Interviewer: The target is a bacterial cytochrome c-type biogenesis protein H TPR domain-containing protein, or possibly one domain of it: MKYRYLYRVLITVIYGSSLVLASSAPGNEASCEKNASTLATEGKLDEGIAAIKLCLAENPSQAKAHVILGTLLFKKGDSQQAMASFNTALELQPRSSAAKTGKGVILAQAGDLKTAESILREALELNPNPARTHYELGLIYERLGDTKEALAQFKKGIISFEQRTR

The starting minibinder is: MKFAEKLLEVVIEELPDSDDIEEVLKKVKKVIKKVLDDDDGDEKKLYRKIMLILMKAGDKKKAIKAIIKIHEIWEDFEFKNKGIPEDE

Backbone model:
């Protein structure tokens, strides 16, 4: 039975475009980021991007908001603007593991697997627990044909999940 | 329950007709039952335990195909429920 998916679709329809207007109260960065994420999960990437850009217009120095913007732009297929957003996040927080991981994913998608591996390993030096970064390295090693290292990275990602949930 | 069914379907579809397939399926079904009974079907726990079983499977190339598909299911589930991951 698939009522959980239907339930989420219904929430999406109810909160669709009105979330940008009703939830755009100034000065609440967490609310703005949550609103952008909600719109994105509803399949409204353009509205989510617009919402996060409104937050950034009010306070441009939010590294996490630039990471969210980069992620949404990447999901939309705009890798060039996604890269710019991740670079802006790194200017604000040079130690942002999430921003480095986002860059690594873009580079891997573009086929620059060597550079992608390098930046993803930098992300691990900054935060050794992000399961996503290990997973993305696993994908890189799979594409390189290194099955043993791909599995090793996937295992490290699962161990990071365990540590994070405790 | 629906999440566990999706993961089991991937294991059945992508796991090869190999000597270890029955052992892998037995372990996966046991984990699903245990997490449903003991942990209220916690999706993160299911994902983690099934991934670890697959990482020990004998046919590493087919196990990787299943791992990638299960991670895609998990990533979609996590996005729909928690939104965009924040910097940790």
């Amino acid at each position: 039975m698939k009522y959980r998916y239907l339930y989420r679709v219904l929430i999406t329809v109810i909160y669709g475009s009105s979330l940008v207007l009703a939830s755009s109260a100034p000065g609440n960065e967490a609310s703005c980021e949550k609103n952008a994420s909600t719109l994105a999960t509803e399949g409204k990437l353009d509205e989510g991007i617009a919402a996060i850009k409104l937050c950034l217009a009010e306070n441009p120095s939010q590294a996490k908001a630039h990471v969210i913007l980069g992620t949404l732009l990447f999901k939309k297929g705009d890798s060039q603007q996604a890269m710019a957003s991740f670079n802006t996040a790194l200017e604000l927080q040079p130690r942002s593991s999430a921003a480095k991981t986002g860059k690594g994913v873009i580079l891997a998608q573009a086929g620059d697997l060597k550079t992608a591996e390098s930046i993803l390993r930098e992300a691990l030096e900054l935060n050794p627990n992000p399961a996503r970064t290990h997973y993305e390295l696993g994908l890189i090693y799979e594409r390189l044909g290194d099955t043993k290292e791909a599995l090793a990275q996937f295992k490290k990602g699962i161990i990071s999940f365990e540590q994070r949930t405790r | 329950m629906k999440f566990a069914e999706k993961l089991l379907e991937v294991v059945i579809e992508e796991l090869p007709d190999s000597d270890d397939i029955e052992e892998v399926l037995k372990k996966v079904k046991k984990v699903i039952k245990k997490v449903l009974d003991d942990d209220d079907g916690d999706e993160k726990k299911l994902y983690r335990k099934i991934m670890l079983i697959l990482m020990k499977a004998g046919d590493k190339k087919k196990a990787i195909k299943a791992i990638i598909k299960i991670h895609e299911i998990w990533e979609d589930f996590e996005f729909k429920n928690k939104g965009i991951p924040e910097d940790e």

Designer: Every structure and binding effect here is a model prediction, and experiments might show otherwise.

Interviewer: The first round swaps I to V at position 64, in the binder's fourth helix. What happens?

Designer: I64 has no contacts to go on, since the starting design cannot be placed reliably. The variant is a better predicted binder and becomes the reference. V64 rests against target E142 and L151, where a shorter hydrophobic side chain may fit more easily.

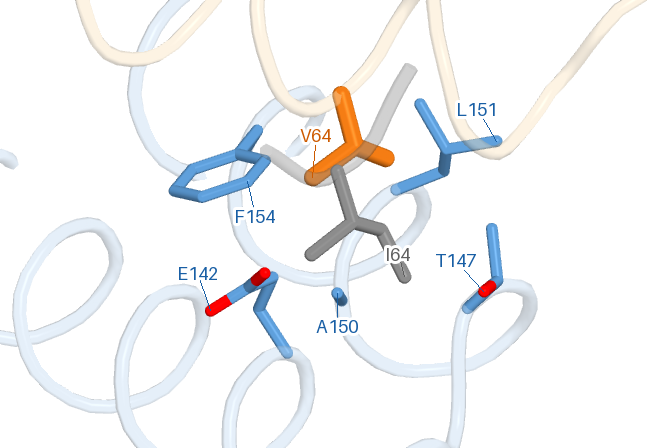
I to V at position 64 near target E142, L151 and F154, with the old side chain gray, the new one orange and the target blue. Here and below, any dashes link polar atoms that lie close in one sampled model; the text counts only contacts that most of the models share.

Interviewer: What about E to M at position 75, in the same helix?

Designer: E75 grazes target R8 and R132. Predicted affinity holds level, so the reference stays. The binder repositions and methionine finds no lasting partner, suggesting that those glancing contacts matter little.

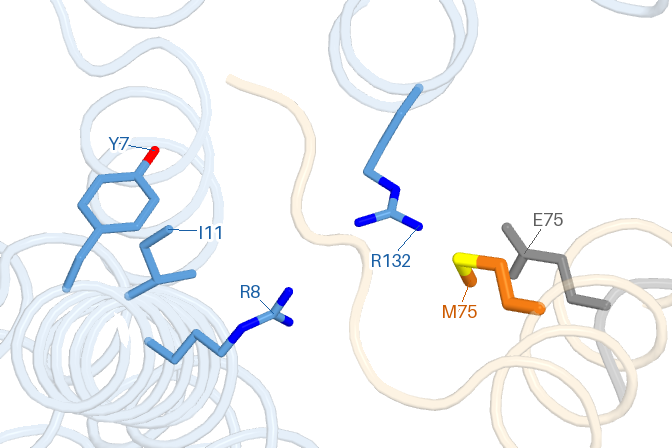
E to M at position 75, with target Y7, R8, I11 and R132.

Interviewer: And H to E at position 71?

Designer: H71, also in helix 4, lies against target Y135. The variant ranks far worse and is dropped. It has no reliable placement, perhaps because a carboxylate is a poor substitute for a ring beside tyrosine.

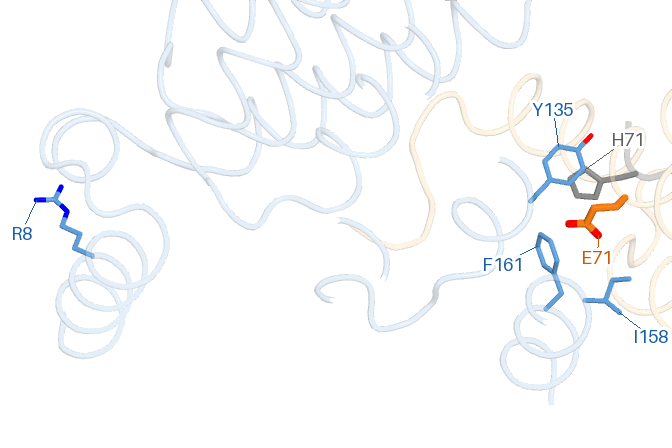
H to E at position 71, with target R8, Y135, I158 and F161.

Interviewer: Next is E to D at position 88, the binder's tail end.

Designer: E88 leans on target Y15 and forms a salt bridge with R132. Predicted affinity rises, and the swap is kept. The binder settles differently, with D88 just brushing target N127 and R164. Binder Y47 loses its hydrogen bond to target Y135, while binder I84's backbone gains one to target S37. The benefit may come from this rearrangement.

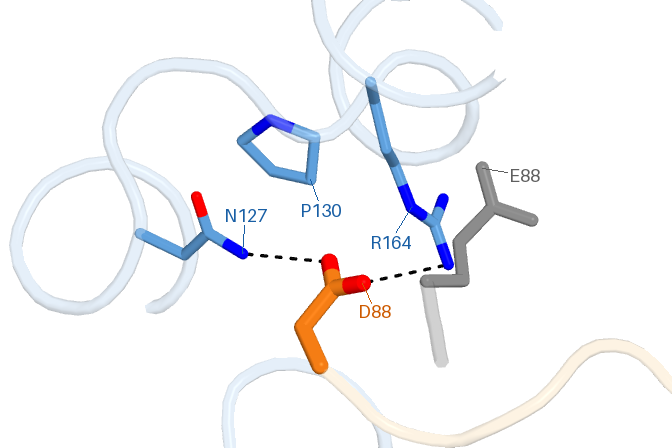
E to D at position 88 near target N127, P130 and R164, with the old binder overlaid on the new pose.

Interviewer: How does I to K at position 12 fare?

Designer: I12, in helix 1, has no consistent contact with the target. The variant outperforms in silico and becomes the reference. Lysine has none either, so contacts don't explain the gain.

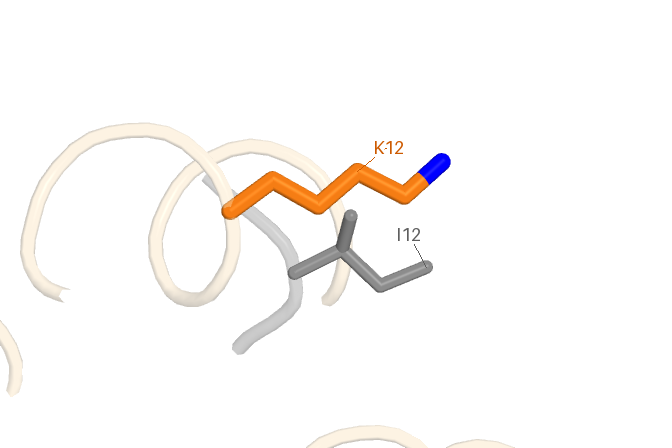
I to K at position 12, with no target residue near enough to draw.

Interviewer: Now H to N at position 71, D to E at position 87 and D to V at position 88, together?

Designer: H71 sits against target Y135. In the current reference, binder D87 skims target A98 and N127, and D88 skims target S96, S97 and A98. The combination is predicted to bind worse and is discarded. N71 keeps the Y135 contact and adds a hydrogen bond to it, E87 meets target N129, V88 meets target V67, and binder V64 reaches target F154. New contacts evidently don't guarantee improvement, and no single swap can be blamed.

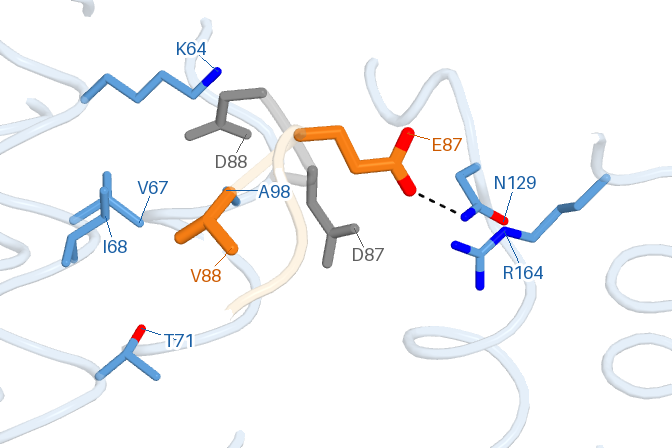
D to E at position 87 and D to V at position 88 near target V67, A98 and N129, with the old binder overlaid on the new pose.

Interviewer: Then V to T at position 11, E to D at position 78 and K to N at position 82?

Designer: V11 is in helix 1, the others are in helix 4, and none holds a contact with the target. This design ranks better, so all three carry forward. The replacements also stay off the target, but binder K44 now lies against target R166. The effect may be indirect and cannot be credited to one swap.

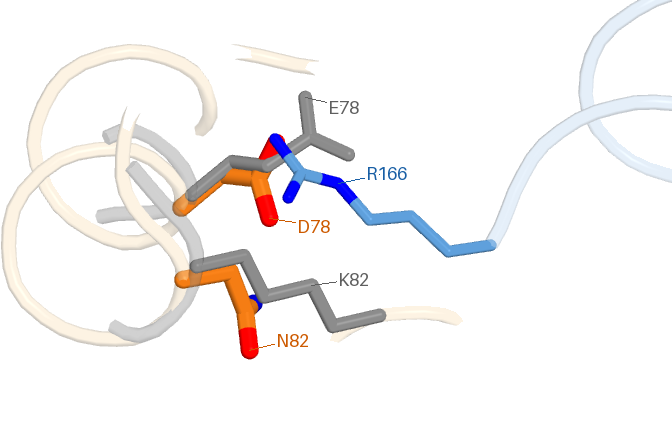
E to D at position 78 and K to N at position 82, with target R166.

Interviewer: What does I to K at position 68 do?

Designer: Binder I68, in helix 4, nestles against target L139 and E142. Predicted affinity falls sharply, and isoleucine stays. Lysine still touches L139 and forms a salt bridge with E142, while binder K44 loses target R166. The charge pair probably cannot repay the loss of branched hydrophobic packing.

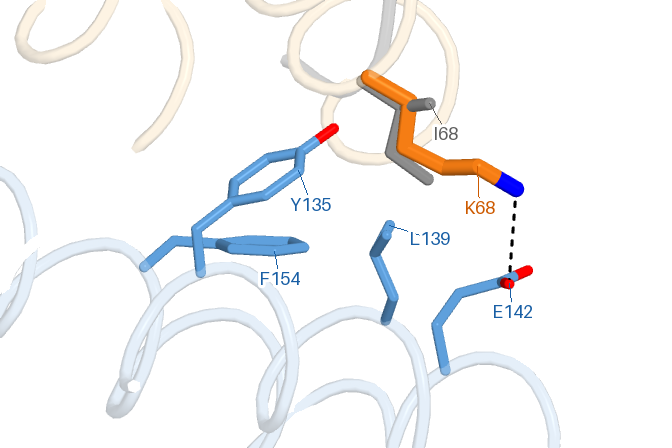
I to K at position 68, with target Y135, L139, E142 and F154.

Interviewer: And W to F at position 74?

Designer: W74, further along that helix, rests on target F161. The variant is a much poorer predicted binder and is rejected. It cannot be placed with confidence, suggesting that this spot needs tryptophan's broader ring system.

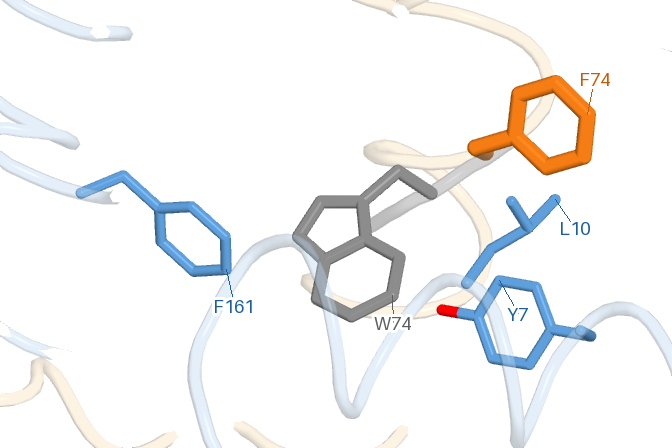
W to F at position 74, with target Y7, L10 and F161.

Interviewer: What about E to V at position 86, in the tail?

Designer: E86 lightly touches target K64. The design ranks about the same, so the reference is unchanged. Valine meets target I68, but binder K44 loses target R166, and the two effects may cancel.

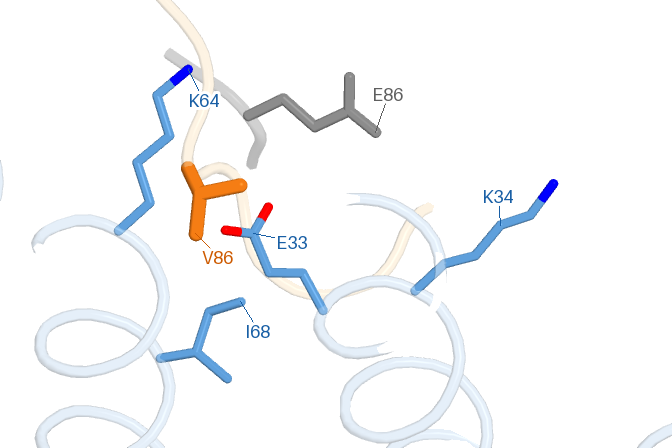
E to V at position 86, with target E33, K34, K64 and I68.

Interviewer: How does H to W at position 71 go?

Designer: The histidine adjoins target Y135. The variant underperforms badly in silico and is set aside. Tryptophan still reaches Y135, though the contact between binder K44 and target R166 disappears. An aromatic ring alone seems insufficient, and this one may be too bulky.

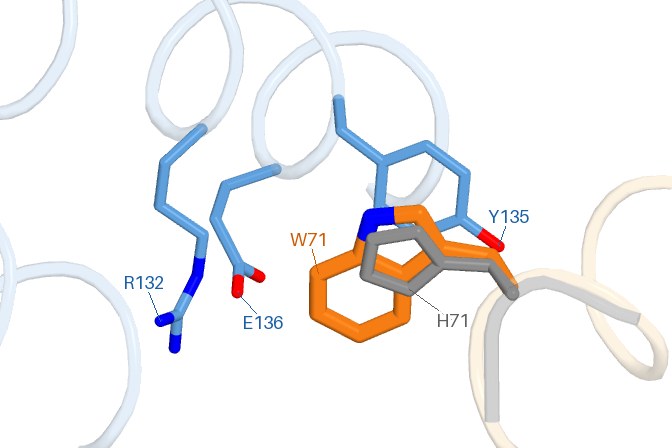
H to W at position 71, with target R132, Y135 and E136.

Interviewer: Suppose I to K at position 68, H to L at position 71 and W to F at position 74 are combined?

Designer: The original residues touch target L139 and E142, Y135, and F161, respectively. This design is predicted to bind far worse and is dropped. No dependable pose emerges. The lysine and phenylalanine are each costly alone, so this says little about leucine.

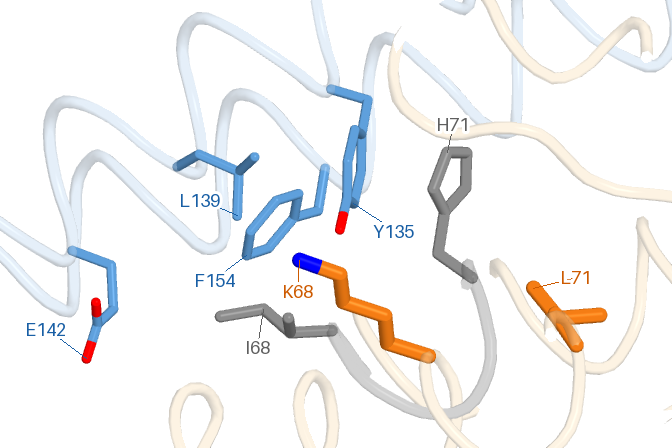
I to K at position 68 and H to L at position 71 near target Y135, L139 and E142, with the variant overlaid on the earlier pose.

Interviewer: And H to L at position 71 by itself?

Designer: Again, histidine starts out against target Y135. Predicted affinity falls steeply, so H71 remains. The binder's placement becomes uncertain. Given the glutamate, asparagine and tryptophan variants too, the site seems to prefer a compact polar ring.

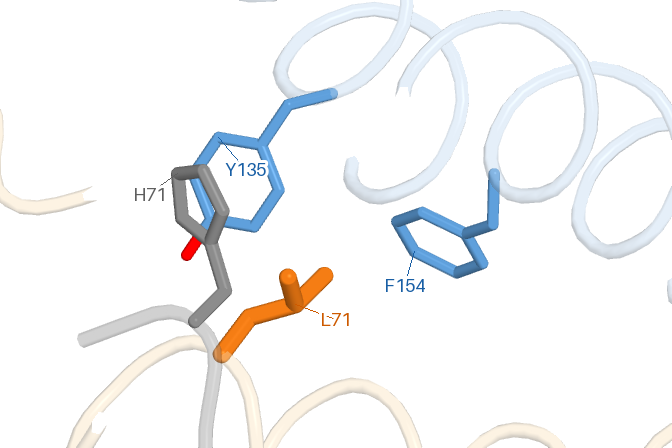
H to L at position 71, with target Y135 and F154.

Interviewer: What happens with F to L at position 79?

Designer: F79, late in helix 4, covers target A40, T41 and K75. The variant ranks worse and is not kept. Leucine only grazes T41, and binder I84 loses target I68 and L72. The larger ring probably fills this patch and helps seat the tail.

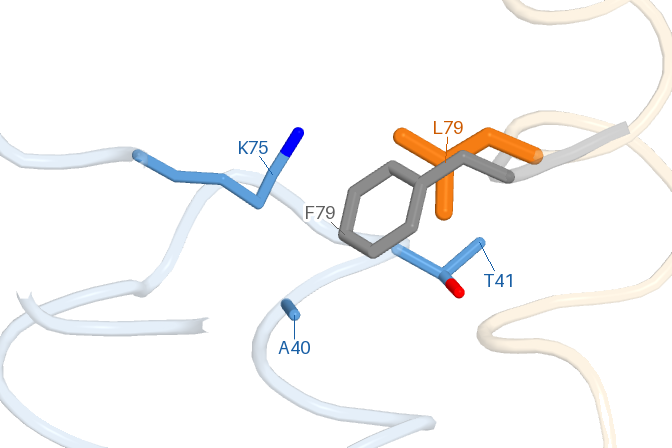
F to L at position 79, with target A40, T41 and K75.

Interviewer: And E to L at position 86?

Designer: The glutamate just brushes target K64. Predicted affinity is essentially unchanged, and the reference stands. Leucine contacts target E33 and I68, while binder K44 loses target R166. As with valine, extra hydrophobic contact here brings no net gain.

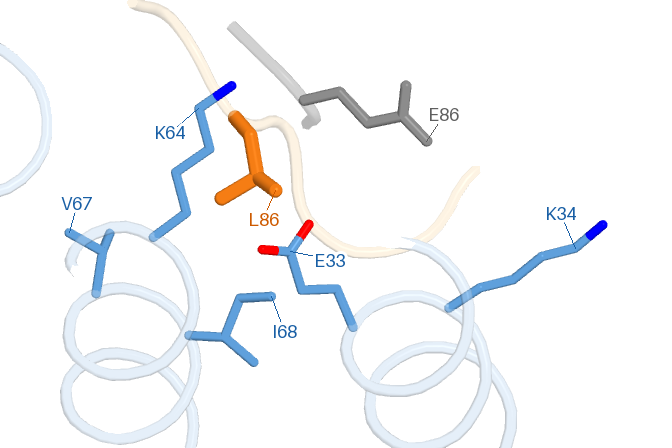
E to L at position 86, with target E33, K34, K64, V67 and I68.

Interviewer: Which design comes out best overall?

Designer: The reference from round seven, carrying T11, K12, V64, D78, N82 and D88. It is a far better predicted binder than the start, with a confidently modelled interface: MKFAEKLLEVTKEELPDSDDIEEVLKKVKKVIKKVLDDDDGDEKKLYRKIMLILMKAGDKKKAVKAIIKIHEIWEDFDFKNNGIPEDD

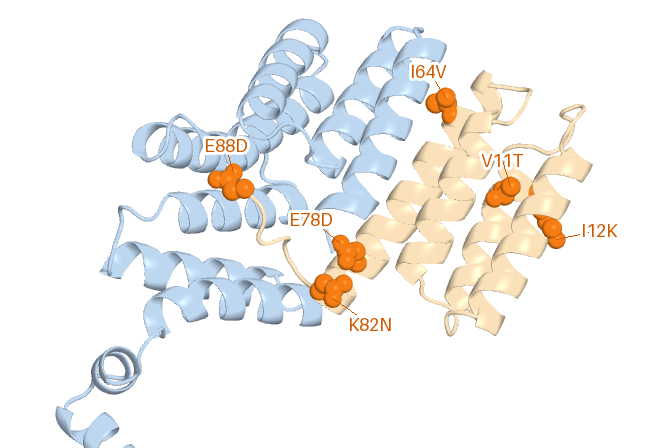
The final complex, with the target pale blue, the binder pale orange and side chains that differ from the start as orange spheres.

Interviewer: So what does this target want from a binder?

Designer: The predictions favor a largely hydrophobic face on helix 4. That means a small branched V64 against target E142, L151 and F154, and aliphatic I67 and I68 against target F154 and L139, respectively. It also means histidine at 71 beside target Y135, tryptophan at 74 on target F161, and phenylalanine at 79 over target A40, T41 and K75.

In helix 3, binder Y47, M51, L52 and M55 surround target I158, binder R48 pairs with target E162, and binder K44 hydrogen-bonds to target R166's backbone, though no swap tests these. In the tail, binder I84 lies on target I68, T71 and L72, and a short acidic D88 hydrogen-bonds to target S96 and the backbone of S97 and A98.

Binder positions 75 and 86 look tolerant. The predictions argue against lysine at 68, replacing H71, or shrinking the aromatic side chains at 74 and 79.